Substitutions in a minibinder against a Rokubacteria peptidase domain

An aspartate in a target loop marked the site, meeting an arginine, a histidine and an isoleucine of the starting binder beside a hydrophobic patch edged with arginines. The target was a Peptidase S24/S26A/S26B/S26C domain-containing protein from unclassified Candidatus Rokubacteria, and the 72-residue binder had an N-terminal loop and two helices.

Target sequence: MIDLLRDVLAREGACWVREASPSMAPLVRPGDELCLTPVPPARLRAGALVGYRRADRLVVHRVLARRRAFVVTKGDALGDPDSPVAWEDVVGRVVALRTPAGRRVDLAAFPWPLLDRALAVLAVVGARFEPGGPAWKALRAPFHLVARLARGAR

Starting binder: DDDDEVDAGSPRVLYDWARAPYARHERRLERMRRRGDDDGDGDEEEREEMREVESRLKVIAKLIAALREEIQ

A model of the two together, with the target as the first chain:
Amino acid sequence: MIDLLRDVLAREGACWVREASPSMAPLVRPGDELCLTPVPPARLRAGALVGYRRADRLVVHRVLARRRAFVVTKGDALGDPDSPVAWEDVVGRVVALRTPAGRRVDLAAFPWPLLDRALAVLAVVGARFEPGGPAWKALRAPFHLVARLARGAR
Amino acid sequence: DDDDEVDAGSPRVLYDWARAPYARHERRLERMRRRGDDDGDGDEEEREEMREVESRLKVIAKLIAALREEIQ
Repeated sequence: MIDLLRDVLAREGACWVREASPSMAPLVRPGDELCLTPVPPARLRAGALVGYRRADRLVVHRVLARRRAFVVTKGDALGDPDSPVAWEDVVGRVVALRTPAGRRVDLAAFPWPLLDRALAVLAVVGARFEPGGPAWKALRAPFHLVARLARGAR
Repeated sequence: DDDDEVDAGSPRVLYDWARAPYARHERRLERMRRRGDDDGDGDEEEREEMREVESRLKVIAKLIAALREEIQ
């Protein structure tokens, strides 16, 4: 599956995939479709949504930082960061989402580079706190606001 | 070359904050071990929860180790 996705991306430049996981809630929700495009390492900025291979599955999480040998990632709805992601496991970045209701969000357009960075900073701060605790919940408010503005009332 | 574009992007800053979730899970595991010792008869549900916490520690430890290597 992942090898086919890489081949499609190399050939077509983009591929839509369906999200099954709640790990990027509230912005990305189960049932959304995500548009992946190839990304050279130099262009994968902190804050971007990245698709990477883990155990023959595609994981889409937020980049917290780029390192020489790996990428630091975390799901927005998760309490802990991921294991280091080797650059060869990076499949692409997400440039758009589509909700089941048909709303399309261009995640590559202004102001998303700024919002992405802000959310990444909050994700770093929030990883210190117990998921579901009061501090963690308070730090979730910007995530919910951004999701509401991007997705509408849903 | 300039990998520290985000405020929390330097390897030392990331290393320091990754230790926080690690310590949180360590404390949780220690509390669970004390309850198990007092009960003397851990059930399967509690043992599975402990294995999950231990797995999270391993995941975070890999990140801490990778960041430590970059600092050195």

All structures and changes in binding described here were computed, and none was measured.

Trial 1 made D4Y and E5D in the binder's loop, where neither original residue had a steady target contact. The pair was predicted to be neutral. Tyr4 only grazed target Arg45 and Arg117, and Asp5 grazed target Arg66.

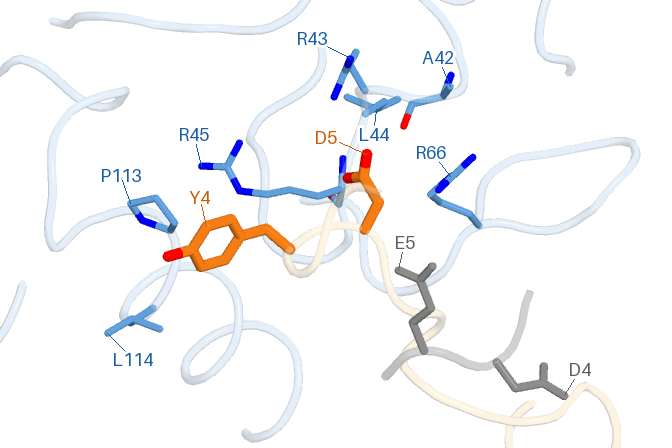
D4Y and E5D near target Arg45 and Arg66, with old side chains gray, new ones orange and target residues blue. Throughout, dashed lines are the polar contacts of just the one model drawn; the discussion ignores those that don't recur across predictions.

Trial 2 combined R24H and R56K. Binder Arg24 had formed salt bridges with target Asp80 and Glu130 and a hydrogen bond to the Ala127 backbone, while binder Arg56 brushed Asp80. Predicted binding was unchanged. His24 barely reached Glu130 and Lys56 still brushed Asp80, suggesting that the bridges contributed little net stability.

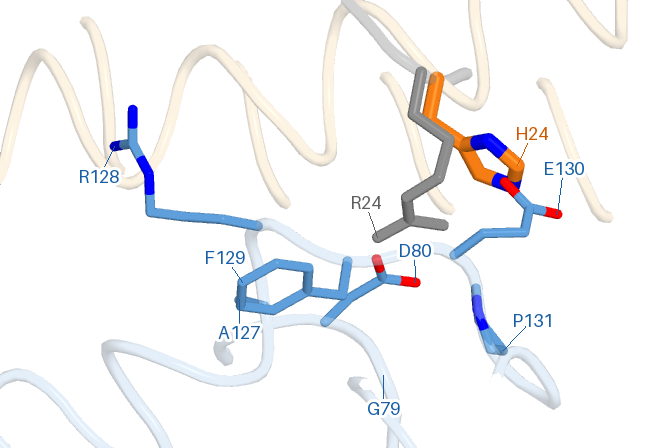
R24H with target Asp80, Ala127 and Glu130.

Trial 3 tested D4Y alone, replacing the unengaged aspartate. It was predicted to be neutral, and the tyrosine found no lasting partner either.

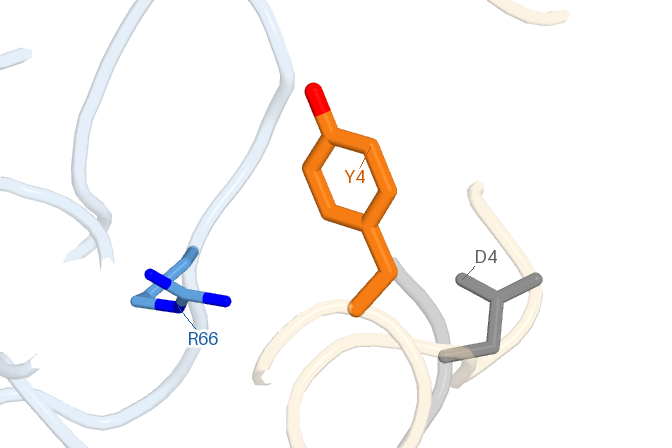
D4Y near target Arg66.

Trial 4 applied R24K to the arginine bridging target Asp80 and Glu130. The predicted effect was negligible. Lys24 held no steady contact, but binder Arg56 settled against target Asp80 and hydrogen-bonded to the Pro81 backbone, perhaps compensating.

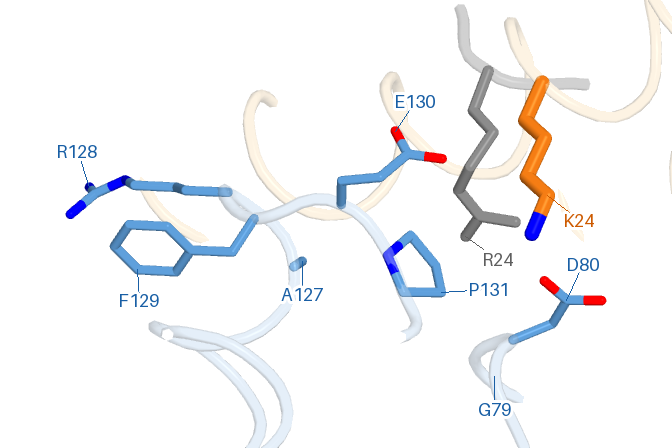
R24K with target Asp80 and Glu130.

Trial 5 made D4Y, V6G and R56N, where only Arg56 had reached the target, lightly, at Asp80. The set was predicted to be neutral. Binder Tyr4 and Asp7 engaged target Arg67, but binder Leu14 left target Ala65, possibly offsetting the gain. The starting design remained the running best.

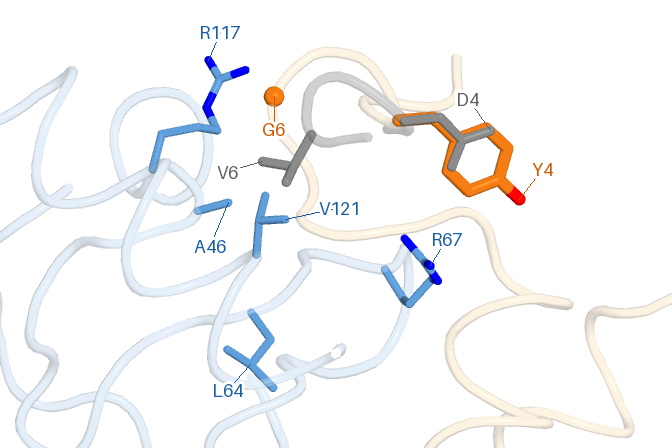
V6G and D4Y with target Ala46, Arg67 and Arg117.

Trial 6 introduced A8F at a loop alanine that just reached target Val124. It was predicted to improve binding and became the running best. Phe8 lay against target Leu64, Ala65 and Val124, probably burying hydrophobic surface that a methyl group could not cover.

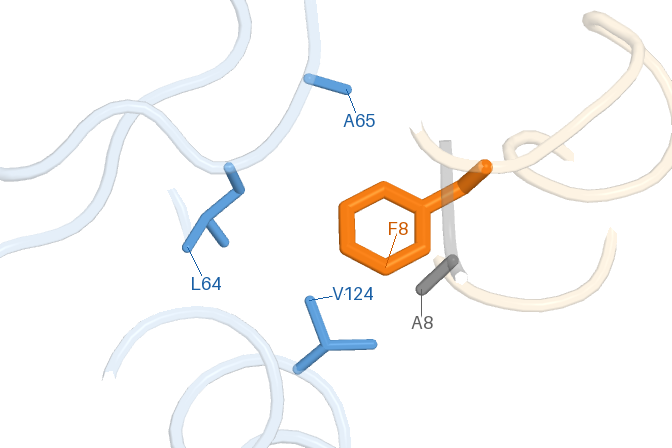
A8F with target Leu64, Ala65 and Val124.

Trial 7 combined D1E, F8I and E70Y. Binder Asp1 had been free, Phe8 on the hydrophobic patch, and Glu70, in helix 2, salt-bridged to target Arg67. The predicted effect was negative. Ile8 contacted more of the patch and Tyr70 rested on target Arg67 and Phe70, but the salt bridge disappeared and binder Pro11 and Leu14 left Arg67. Those losses may have outweighed the added packing.

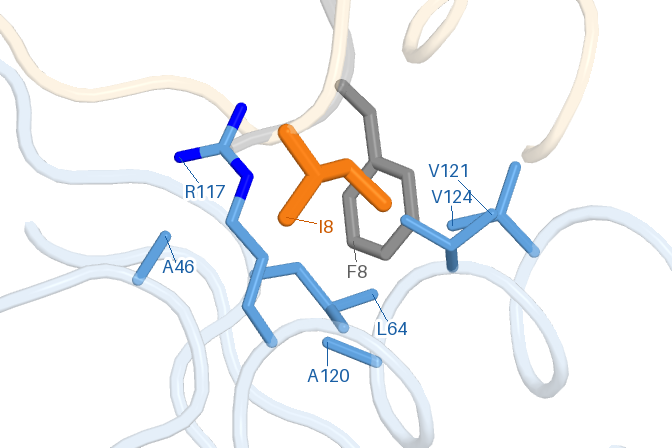
F8I with target Ala46, Leu64, Val121 and Val124.

Trial 8 placed D16W at a helix 1 position without a steady target contact. Predicted binding stayed level. Trp16 merely skimmed target Arg128, so its bulk presumably buried little.

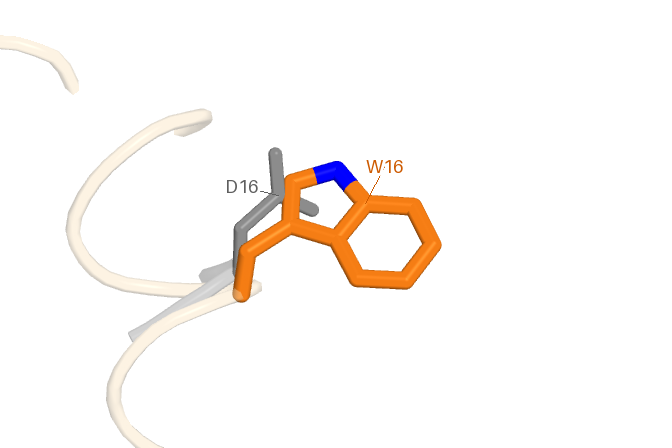
D16W, with no target residue close enough to draw.

Trial 9 paired W17F with R56M. Binder Trp17 had nestled among target Leu64, Pro81, Val124, Ala127 and Arg128, hydrogen-bonding to the Val124 backbone, while binder Arg56 now bonded to Asp80 and the Pro81 backbone. The pair was predicted to be deleterious. Phe17 kept most of the packing, but neither new side chain could supply those polar bonds, and either loss could have been responsible.

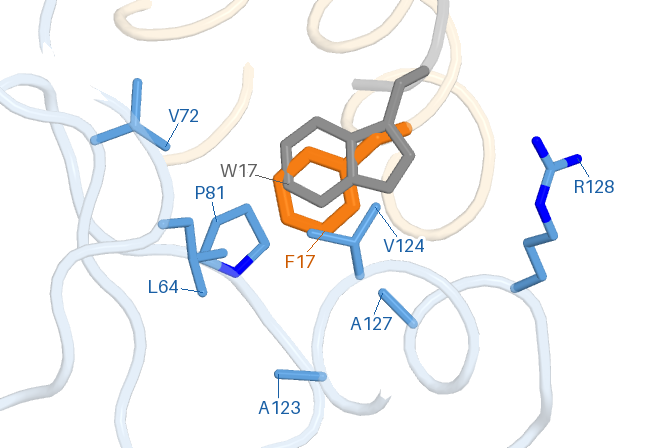
W17F with target Leu64, Pro81, Val124 and Ala127.

Trial 10 made F8L, R24E and L63Y. Binder Phe8 had covered the patch, Arg24 had paired with target Asp80 and Glu130, and Leu63 had fitted against target Val72, Pro81 and Pro84. The predicted effect was strongly negative, and no reliable complex emerged. Charge repulsion at Glu24 and crowding by Tyr63 were plausible causes, though neither was isolated.

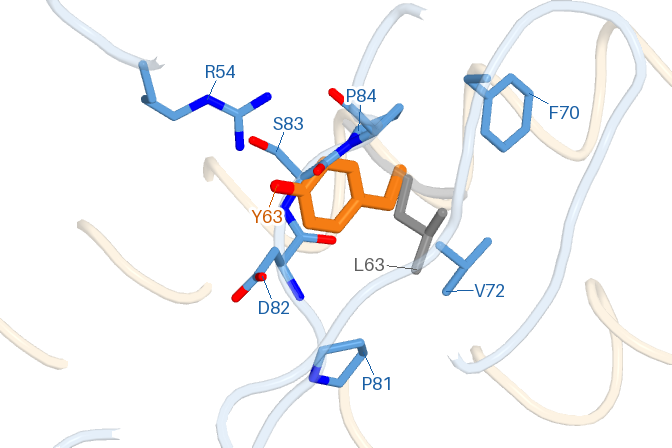
L63Y overlaid on the earlier pose, with target Val72, Pro81 and Pro84.

Trial 11 tested F8M at the ring contacting target Leu64, Ala65 and Val124. The substitution was predicted to be neutral. Met8 retained only Ala65, so the contacts did not explain the tolerance.

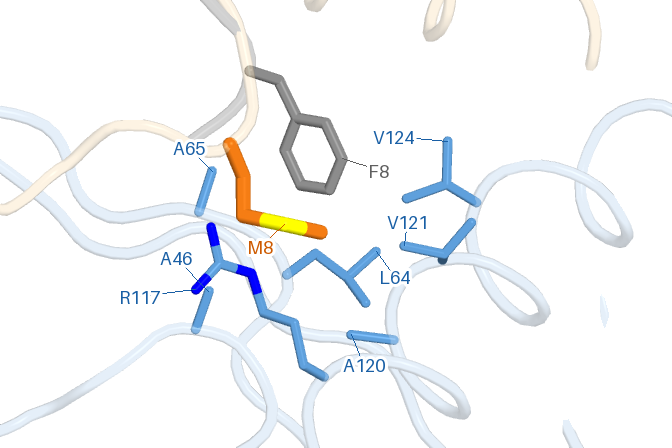
F8M with target Leu64, Ala65 and Val124.

Trial 12 combined D4G, L14H and E70Y. Binder Asp4 had been free, Leu14 had touched target Ala65 and Arg67, and Glu70 had paired with that arginine. The set was predicted to impair binding severely, and the binder could not be placed with confidence. Losing a hydrophobic contact and a neighboring salt bridge together may have undermined this edge of the interface.

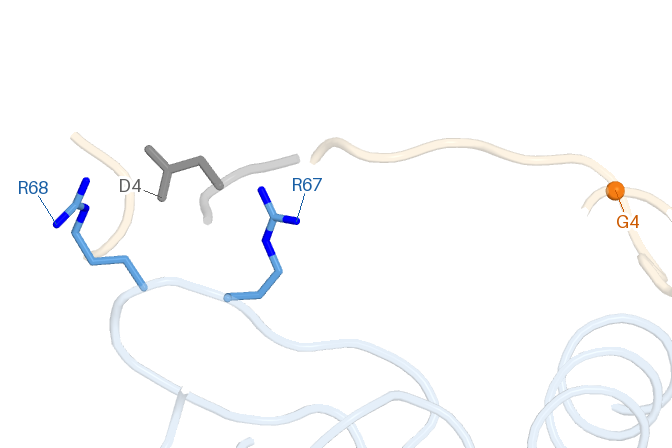
D4G overlaid on the earlier pose, near target Arg67 and Arg68.

Trial 13 joined D4Y, at the free aspartate, with H25N, at a helix 1 histidine that touched and hydrogen-bonded to target Asp80. The predicted effect was positive, and both substitutions entered the running best. Asn25 kept the hydrogen bond and Tyr4 grazed target Arg67. Binder Pro21 gained target Pro81, while binder Arg24 traded its Glu130 bridge for bonds to the backbones of target Gly79 and Phe129. The smaller asparagine may have let the helix seat closer, since D4Y alone had been neutral, albeit in an earlier design.

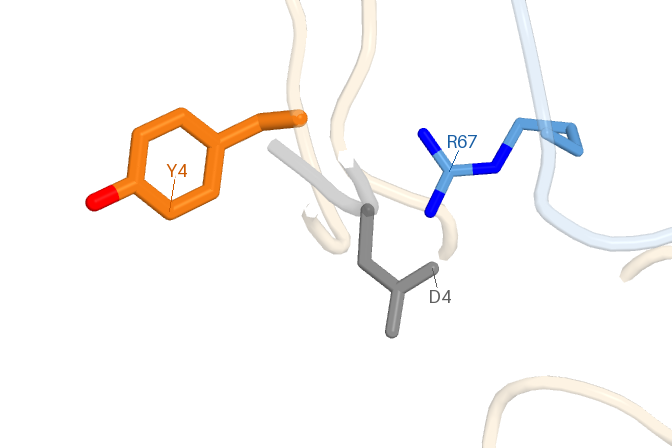
D4Y near target Arg67.

Trial 14 made P11I, L14K and R56Y, whose original residues had contacted target Arg67, Ala65 and Asp80, respectively. The set was predicted to be deleterious. The binder moved to another surface, with Ile11 around target Val17 and Leu58, Tyr56 bonded to target Glu12, and Lys14 near the like charge of target Arg18. The replaced residues had probably helped specify the original pose.

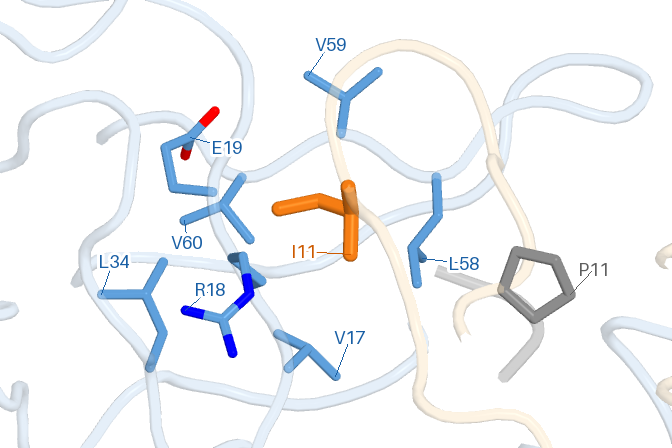
P11I with target Val17, Glu19, Leu58 and Val60.

Trial 15 combined L14A, N25H and L67P at residues that had met target Ala65, Asp80 and Phe70, respectively. The predicted effect was large and negative, leaving no dependable pose. Proline may have disrupted helix 2, although the set also shortened Leu14 and reversed H25N.

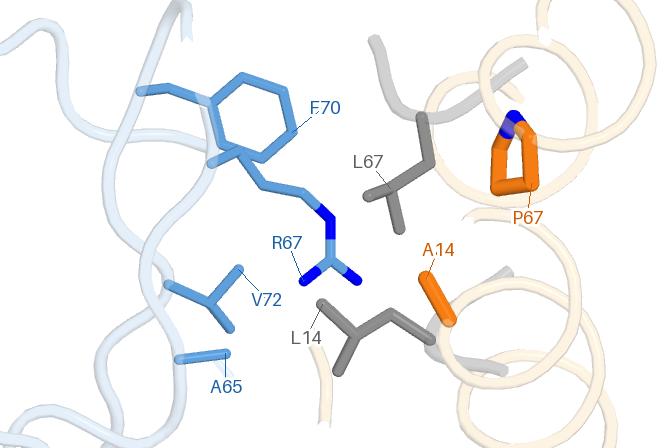
L14A and L67P with target Ala65 and Phe70.

Trial 16 made E5D, R24K and V59A. Binder Glu5 had grazed target Arg66, Arg24 had bonded to target Asp80 and the Gly79, Ala127 and Phe129 backbones, and Val59 had leaned on target Asp82 and Ser83. The set was predicted to be beneficial and became the running best. Asp5 was free, Lys24 preserved those bonds, and Ala59 touched only Ser83. Binder Trp17 gained target Val72, Pro21 gained target Ala127, and Arg31 formed a salt bridge with target Glu130. Smaller side chains may have allowed a closer fit, but no single substitution could be credited.

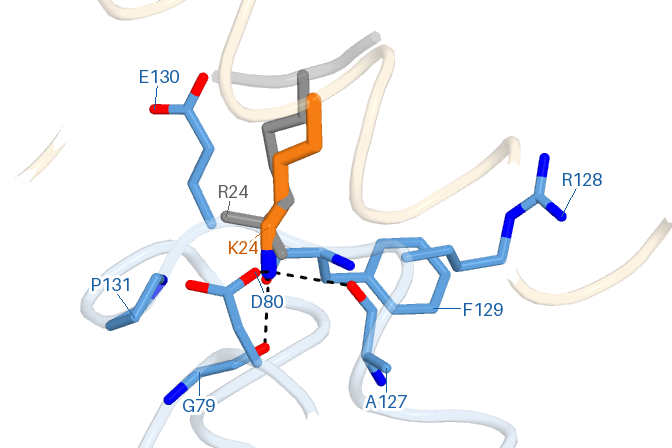
R24K with target Gly79, Asp80, Ala127 and Phe129.

Trial 17 tested A20G at a helix 1 alanine resting on target Arg128. It was predicted to impair binding greatly, and the placement of the binder became uncertain. Glycine removes the contacting methyl group and tends to destabilize helices, and either effect could have accounted for the result.

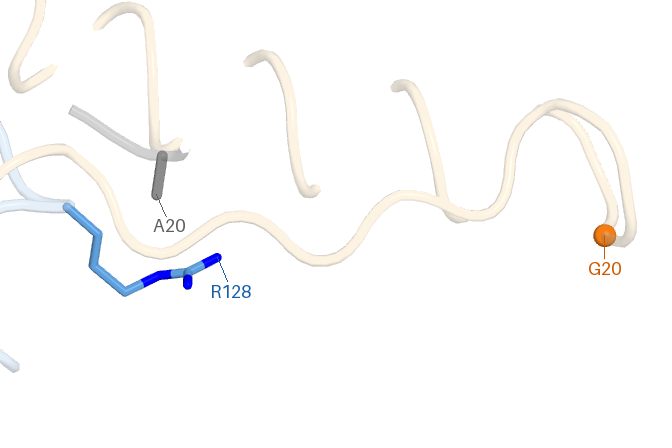
A20G overlaid on the earlier pose, beside target Arg128.

Trial 18 paired V6Y with W17V. Binder Val6 had by now settled on target Ala46, Arg117 and Val121, and Trp17 spanned target Leu64, Val72, Pro81, Val124 and Ala127. The pair was predicted to be highly deleterious. Tyr6 shifted to target Arg66 and Arg67, while Val17 touched only Val124 and lacked the hydrogen bond. Vacating the tryptophan's pocket was a likely cause, though not separable from V6Y.

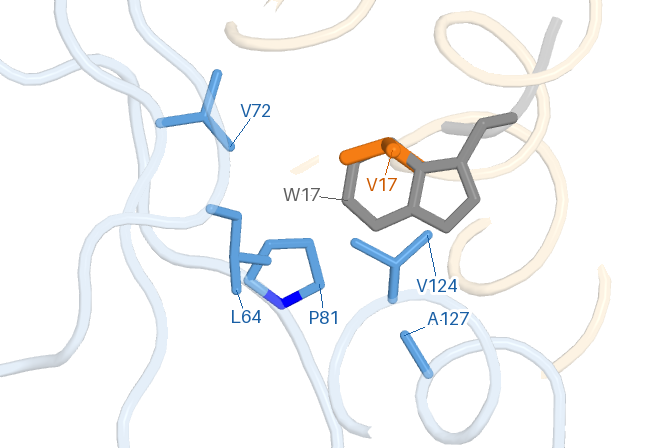
W17V with target Leu64, Val72, Pro81, Val124 and Ala127.

Trial 19 made Y4D, P11A and P21A. Binder Tyr4 had skimmed target Arg45 and Arg117, Pro11 had pressed on target Arg67, and Pro21 on target Pro81 and Ala127. The predicted effect was strongly negative. Asp4 gained a salt bridge to target Arg66, but both alanines made only glancing contact, suggesting that the proline rings had supplied important packing or rigidity.

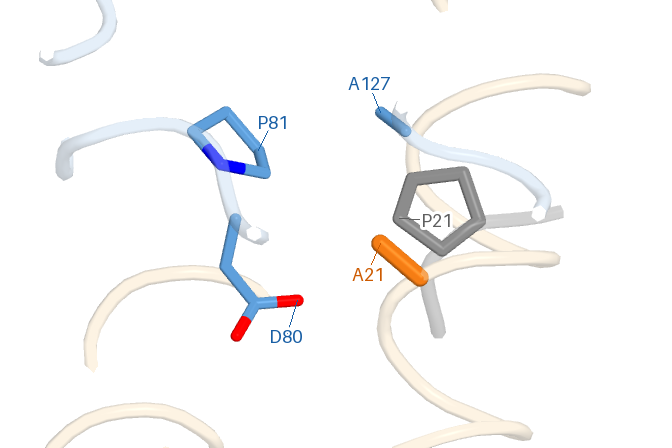
P21A with target Asp80, Pro81 and Ala127.

The best design overall came from trial 16 and carried D4Y, E5D, A8F, R24K, H25N and V59A. It was predicted to bind far better than the start, with a confidently modelled interface.

Final binder: DDDYDVDFGSPRVLYDWARAPYAKNERRLERMRRRGDDDGDGDEEEREEMREVESRLKAIAKLIAALREEIQ

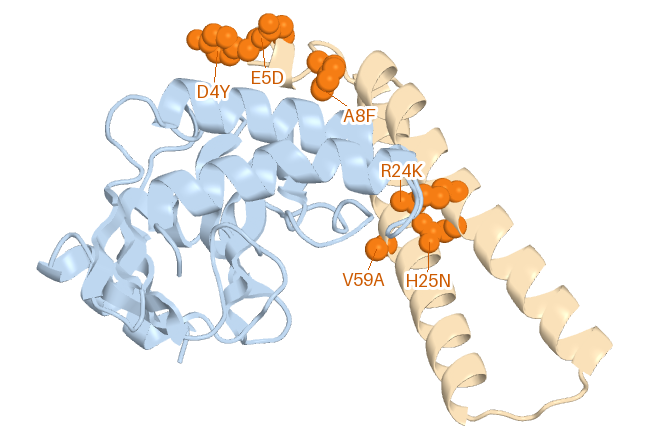
The final complex, with the target pale blue, the binder pale orange and side chains that differ from the start as orange spheres.

The predictions favored a large hydrophobic residue, phenylalanine or methionine, at binder position 8, and a tryptophan at 17 that both packed and hydrogen-bonded. Along helix 1 they favored compact contacts from Pro11, Leu14, Ala20 and Pro21, with Asn25 and a lysine or arginine at 24 facing target Asp80, although histidine at 24 was tolerated early on. In helix 2, the preferred design had a small residue at 59, leucines at 63 and 67, and Glu70 opposite target Arg67. Added bulk at peripheral positions 4 and 16 did little alone. The clearest thing to avoid was glycine at 20. On the weaker evidence of combined substitutions, the predictions also disfavored shrinking Trp17, replacing Pro11, Pro21 or Leu14, an acid at 24, tyrosine at 63 or 70, and proline at 67.